The surface this nanobody covered on adenosylcobinamide kinase, a bacterial enzyme of vitamin B12 biosynthesis, was made of several helices and their neighbouring loops. All structures and binding outcomes here were computed, and no affinity measurements back them.

Target sequence: MESEKRIFFVTGGSRSGKSAYAQKLAESWEGRLLYVATAEGRDEEMEKRILKHREARGERWETLETPLDLVLAVERAKEYGGALIDCLTLWTSNLMERYGEDEASICGEADRFVAALRSSRARIVVVTGEVGLGIVPADPYTRRFRDLAGIINQKVCAASDSAYFIVAGRGLPLE

Starting nanobody: EVQLVESGGGLVQAGGSLRLSCVASGIDIGDQMDAWYRQPPGNERDWVATILRSKKNSADSVKGRFTVSRDNAKNTLYLQMNSLEPEDTATYYCWDVFDDIWGQGTLVTVSS

Co-folded model of the target and the binder:
């Protein structure tokens, strides 16, 4: 039985081109595409920027705004040729705001998302930021964010079929 | 192009106040984790304050005197500095944690 790669994990630093790489990967699939935004339209300025990004992506893409519920995103992806989840970095901060110091609940949400990824047949590319290569933050809250983002990235990457580190717009495969 | 541009620095007498601004372009800071750091002359860059949404934390050395805030409509991070001391003399930088982008800095000089 021939294996088919469905779940792609794309990471990289700021300005690495990771979002463009992930979008190009998803656009290699046929049909309509789902863009899953973990950003929240909290005010009119945020809503304007979200709309502008939708228009730039083009007609193949439909947008789902879901700051917390990535299991829903995986379920919706079944209706499309593929989905792009952008991004785990912001999702991590959303979870921290929602659950505060309750790391068990944050990790539980990540585990539910991983379980959904493993049980789905949808094609999904997940974008995240590499946060462990920068300077070490001096404040405890930023360090906690960095640690949790690392944990979530590891869990999701372990559920992926392929992983790429993006440098200067090019993908370096990860084993 | 993604940029963070600080302004509002200058010369101020001890006991005075100053408000720094950090205007972001190319990114939306509303959902970001943003921070102020400072680098005293000839020294390492030190943490000043961090904001994530409405939650704020600051270094013990500035607690009660400095307040970080954000105006999402203006895409601007602020640092209100009160009761300034000569030890607060430094170049102040804003940092967007999620995108790992620094501003160019704005110099604050506090004279005795």

Residues are numbered sequentially along each chain, not by an antibody scheme. Each mutant was built on the parent, the best design up to that point, and every swap was in the binder. The starting design had no reliably modelled pose.

## Mutant 1

With D28G+T50I, the binder likely ranked below the parent. The swaps removed a negative charge from CDR1 and a hydroxyl from CDR2. Neither design could be placed confidently on the target, so contacts could not explain the drop.

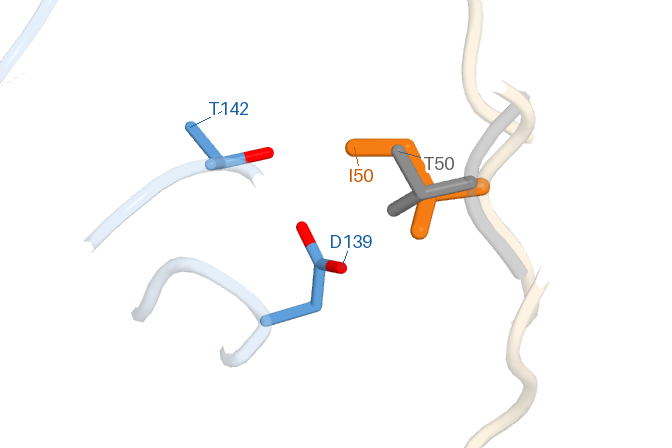
T50I near target D139 and T142, with the old side chain gray, the new one orange and target residues blue. These views use one predicted model apiece and draw its polar contacts as dashes; a bond that most other predictions lack is treated as absent in the text.

## Mutant 2

Given D31E+L52I+I101L, the binder was predicted to perform like the parent. These were conservative swaps, one in each CDR, and the pose remained unresolved. The starting design stayed the parent.

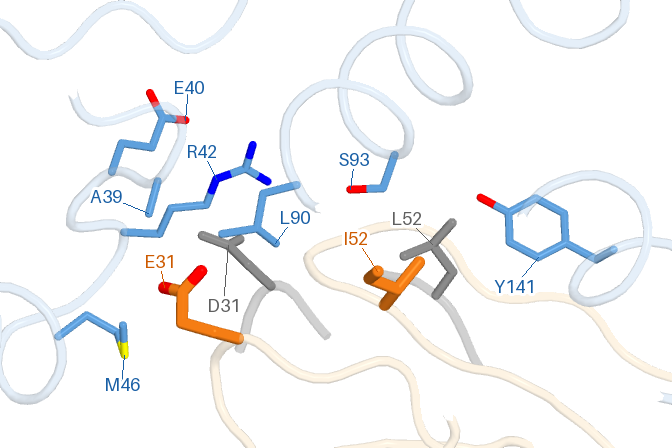
D31E and L52I near target R42, M46, S93 and Y141.

## Mutant 3

Put simply, G30R+M33F+L52H made the binder stick far more tightly in the predictions, and a defined pose appeared. In CDR1, R30 formed a salt bridge with target D43 and a hydrogen bond to the target's E40 backbone, though it lay near the like-charged target R42. F33 settled against target M96, Y141, T142 and F145, a largely hydrophobic patch suited to an aromatic ring. In CDR2, H52 rested on target Y141 and hydrogen-bonded to it and to target S93, which leucine's side chain cannot do.

No swap could be credited alone, and all were carried into the new parent.

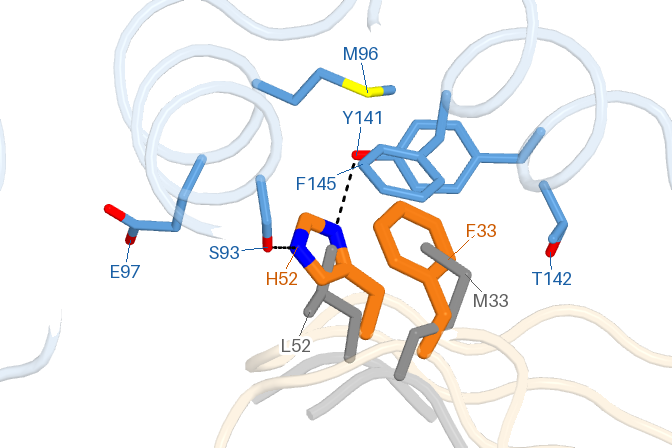
M33F and L52H near target S93, M96, Y141, T142 and F145.

## Mutant 4

D28F+R53Q+D99H was expected to be a looser binder than the parent. In CDR1, F28 added contact with target R49 but gave up a negative charge near that arginine. In CDR2, Q53 removed a likely repulsion from target R42 and kept the hydrogen bond to target N94. In CDR3, H99 still bonded to target S14 through its backbone, while binder I101 lost touch with target R15. No single cause stood out.

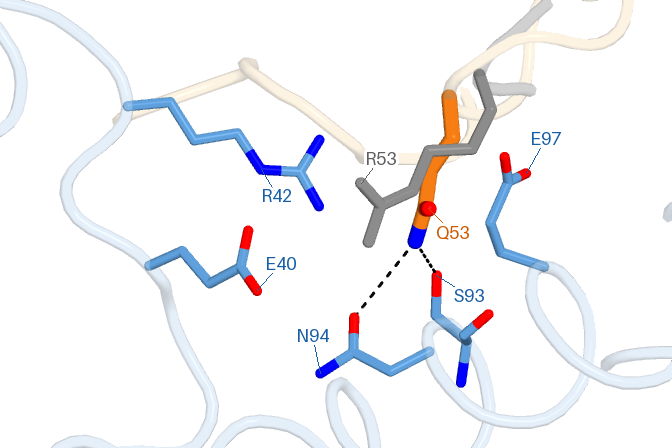
R53Q near target R42, N94 and E97.

## Mutant 5

For this binder, T50K+N57V in CDR2 was predicted to hinder binding severely, and the pose became uncertain again. In the parent, T50 had hydrogen-bonded to target D139, while N57 only grazed target Y141. Lysine might seem a good partner for aspartate, but it may have been too long for the space threonine filled.

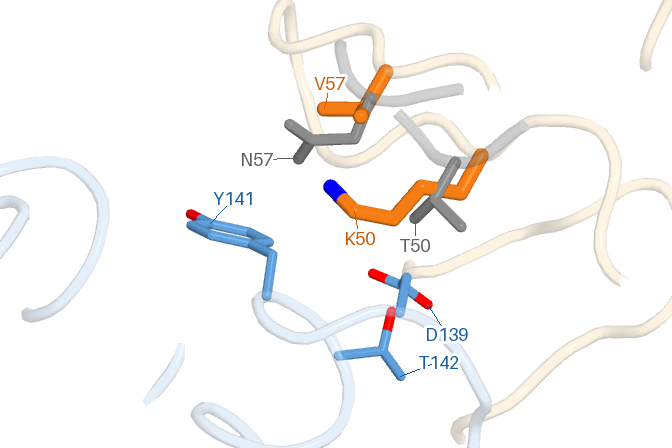
T50K and N57V near target D139, Y141 and T142.

## Mutant 6

With R53N+K55R, the binder likely ranked alongside the parent. N53 escaped the like charge of target R42 and traded a hydrogen bond with target N94 for one with target E97. R55, also in CDR2, added a hydrogen bond to target Y141, but binder R30 lost its bond to the target's E40 backbone. Gains and losses may have cancelled, and neither swap was kept.

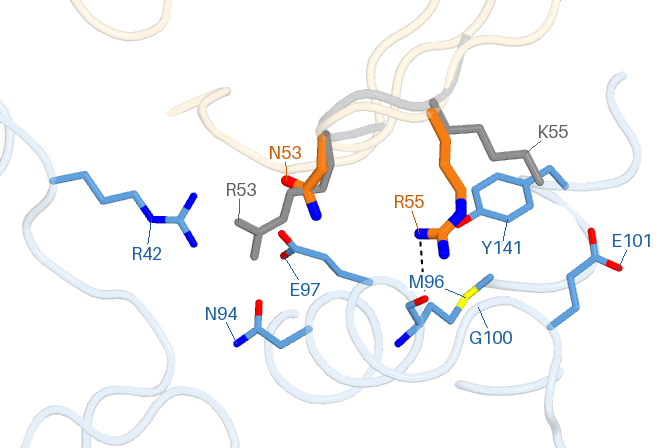
R53N and K55R near target N94, E97 and Y141.

## Mutant 7

Carrying D31L+H52N+R53H, the binder was expected to perform like the parent. L31 gave up a salt bridge with target R42, and binder R30 lost its own with target D43. N52 still hydrogen-bonded to target Y141 and reached the target's S93 backbone, while H53 kept the bond to target N94. Those salt bridges seemed dispensable, although new hydrogen bonds from CDR1 may have compensated.

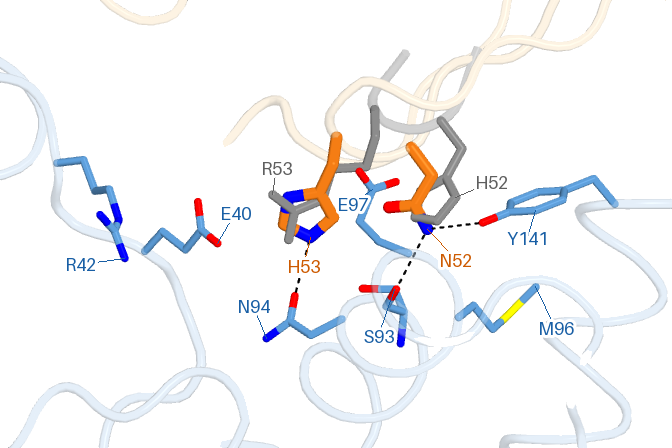
H52N and R53H near target S93, N94, E97 and Y141.

## Mutant 8

F33W+W95Y+D99L made the modelled binder stick less tightly. The larger W33 added contact with target S93 and a hydrogen bond to target T142, and L99 leaned on target S14. However, Y95 in CDR3 no longer reached target P137, and the binder's framework residue Y37 lost its hold on target A138. The extra contacts may have come at the expense of seating against that target loop.

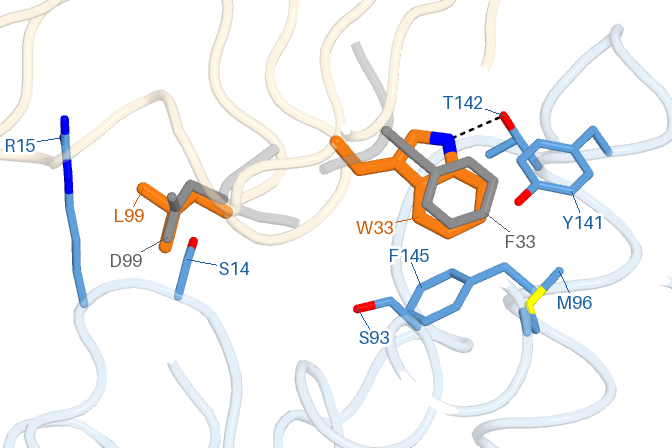
F33W and D99L near target S14, S93, Y141, T142 and F145.

## Mutant 9

D28Y+R53L+I101G was predicted to bind more loosely than the parent. Y28 touched target M46 as aspartate had, but without the charge. L53 stayed against target E97 yet could not hydrogen-bond to target N94, and G101 had no side chain to meet target R15. Any of these losses could have contributed.

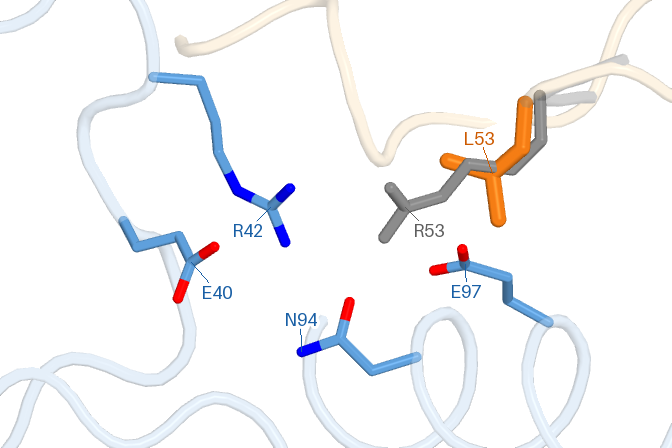
R53L near target R42, N94 and E97.

## Mutant 10

R30I+W95Y+I101L was binding-neutral in the predictions. I30 kept contact with target M46 but none of arginine's polar bonds. Y95 lost target P137 and L101 lost target R15, while binder D28 and V97 gained contact with target R49 and F145, respectively. This suggested that R30 was not essential, and that W95Y alone might not explain mutant 8.

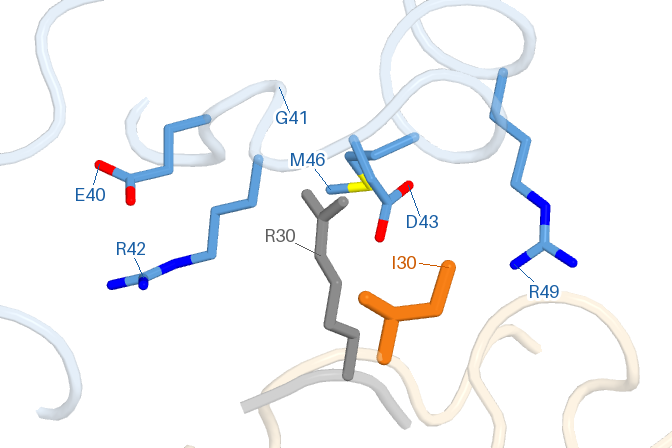
R30I near target E40, R42, D43 and M46.

## Mutant 11

With V97I+D99R in CDR3, the binder likely ranked below the parent. I97 met target T142 as valine had, and R99 kept the backbone bond to target S14, but binder I101 lost contact with target R15. Every replacement of D99 had removed a negative charge near that arginine, a possible shared cost, although no salt bridge was modelled there.

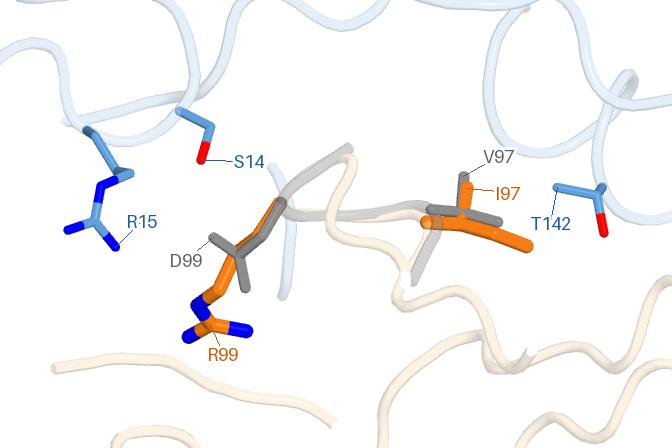
V97I and D99R near target S14, R15 and T142.

## Mutant 12

Bearing F33P+D100T, the binder was predicted to underperform the parent. P33 retained target T142 but lost target M96, Y141 and F145. Position 100 in CDR3 was at the fringe of the interface before and after, so the missing aromatic ring was the likelier cause.

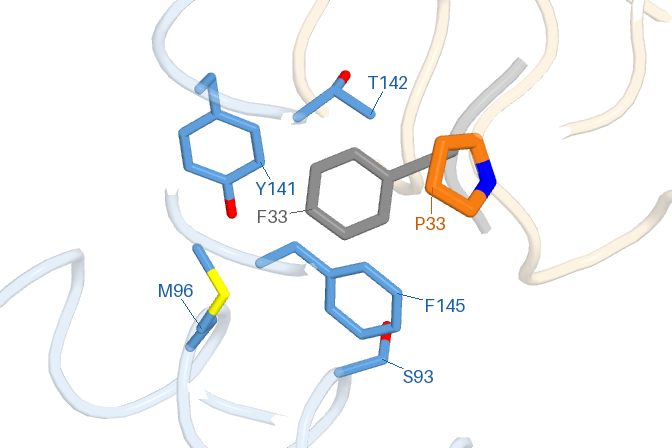
F33P near target M96, Y141, T142 and F145.

## Mutant 13

Put simply, Q32N+R53G+N57F was predicted to make the binder stick more tightly. In CDR1, N32 hydrogen-bonded to target E97, where glutamine had found no steady partner. G53 shed the positive charge near target R42, along with the bond to target N94. F57 lay against target Y141, which asparagine had only brushed, and binder H52 gained contact with target M96.

Earlier mutants had removed the charge at 53 without a net gain, so the added aromatic contact or glycine's small size may have mattered more. All these swaps passed into the new parent.

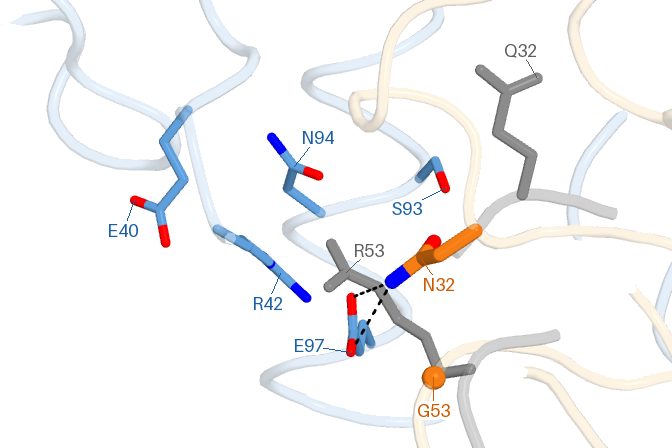
Q32N and R53G near target R42, N94 and E97.

## Mutant 14

R30S+G53P+F98N was computed to be far looser than the parent. Both R30 and, in CDR3, F98 had touched target L90, and neither replacement did. N98 instead put a polar amide against target T89 and F145. P53 pressed on target E97, and binder H52 lost its hydrogen bond to target Y141. Lost hydrophobic contact and a stiffened CDR2 were both plausible causes.

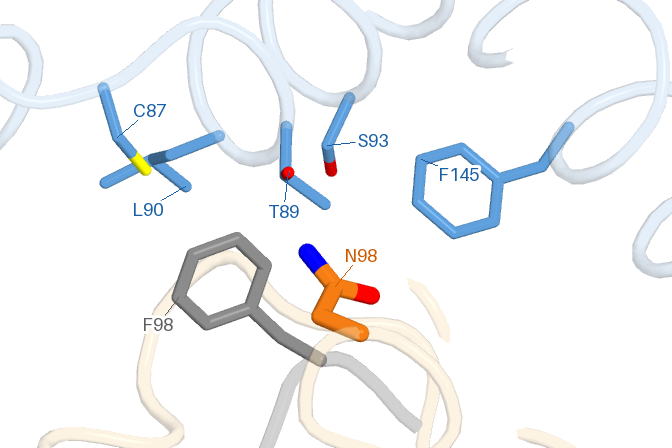
F98N near target T89, L90 and F145.

## Mutant 15

For this binder, T50A+G53Y+K55M greatly hindered predicted binding and left no dependable pose. The swaps removed the side chains that had hydrogen-bonded to target D139 (from T50) and the target's E97 backbone (from K55), and put a bulky ring in place of glycine. As in mutant 5, losing T50 coincided with losing the pose, though never as a lone swap.

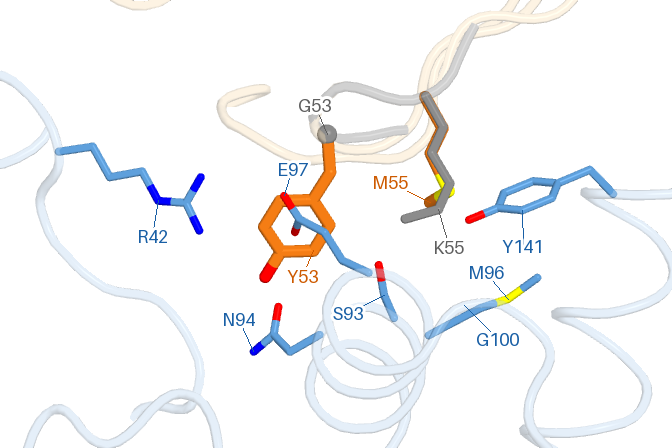
G53Y and K55M, laid onto the parent's pose, near target M96, E97 and Y141.

## Mutant 16

With I29S+F33M in CDR1, the binder likely ranked below the parent. Position 29 made only glancing contact either way. M33 kept target Y141 and F145 but lost target T142, and binder K55 slipped off target Y141. A flexible methionine may have filled this patch less well than a flat ring.

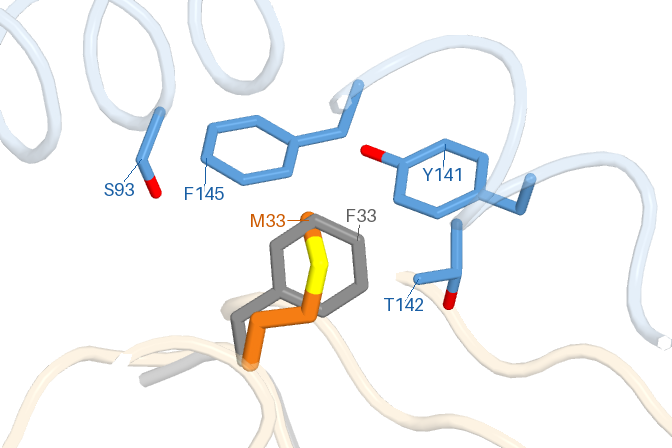
F33M near target Y141, T142 and F145.

## Mutant 17

Given K55R+F98L, the binder was predicted to outperform the parent. R55 stayed against target Y141 and hydrogen-bonded to the target backbone at both M96 and E97, where lysine had bonded only to E97. Its guanidinium group suits the exposed carbonyls at a helix end. L98 kept target L90 and exchanged target T89 for S93 and F145. K55R had brought no net gain in mutant 6, so the benefit may have come from leucine or depended on the altered surroundings. Both swaps were kept.

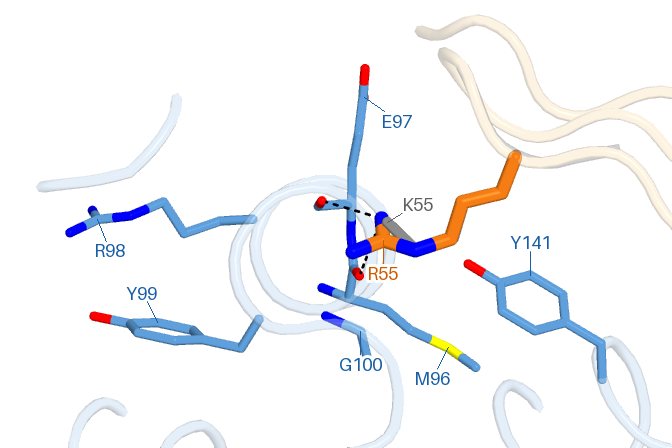
K55R near target M96, E97 and Y141.

## What the target wanted

Mutant 17 was the best design overall, with a confidently modelled interface and far better predicted binding than the start. It carried G30R+Q32N+M33F+L52H+R53G+K55R+N57F+F98L.

Final nanobody: EVQLVESGGGLVQAGGSLRLSCVASGIDIRDNFDAWYRQPPGNERDWVATIHGSRKFSADSVKGRFTVSRDNAKNTLYLQMNSLEPEDTATYYCWDVLDDIWGQGTLVTVSS

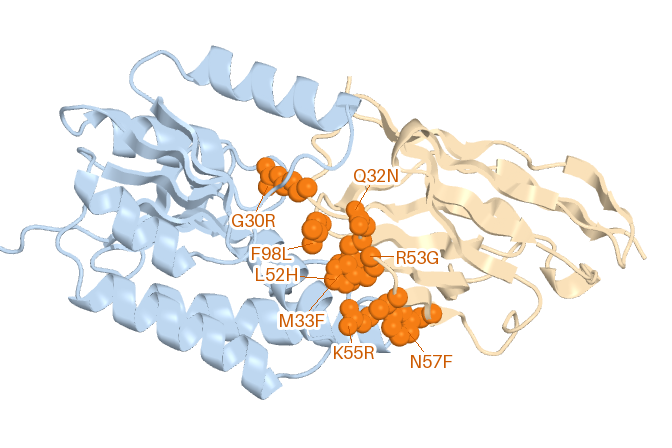
The whole final complex, with the target pale blue, the binder pale orange and side chains that differ from the start as orange spheres.

The predictions favored a binder gathered around target Y141 and F145, though no swap was tested alone. That meant phenylalanine at binder positions 33 and 57, a hydrogen-bonding residue such as histidine at 52, and a hydrophobic one such as leucine at 98, reaching target L90. They also favored threonine at 50 for target D139, arginine at 55 for the target's M96 and E97 backbone, and a small residue at 53. In the final model, binder N32 hydrogen-bonded to target R42, D28 formed a salt bridge with target R49, and Y37, W47 and W95 held the target's P137 to D139 loop. Binder positions 30 and 31 looked more tolerant.

The changes to avoid, judging by the mutants predicted to bind worse, were replacing binder F33 or T50, removing the aspartate at 28 or 99, making 98 polar, and putting proline or tyrosine at 53.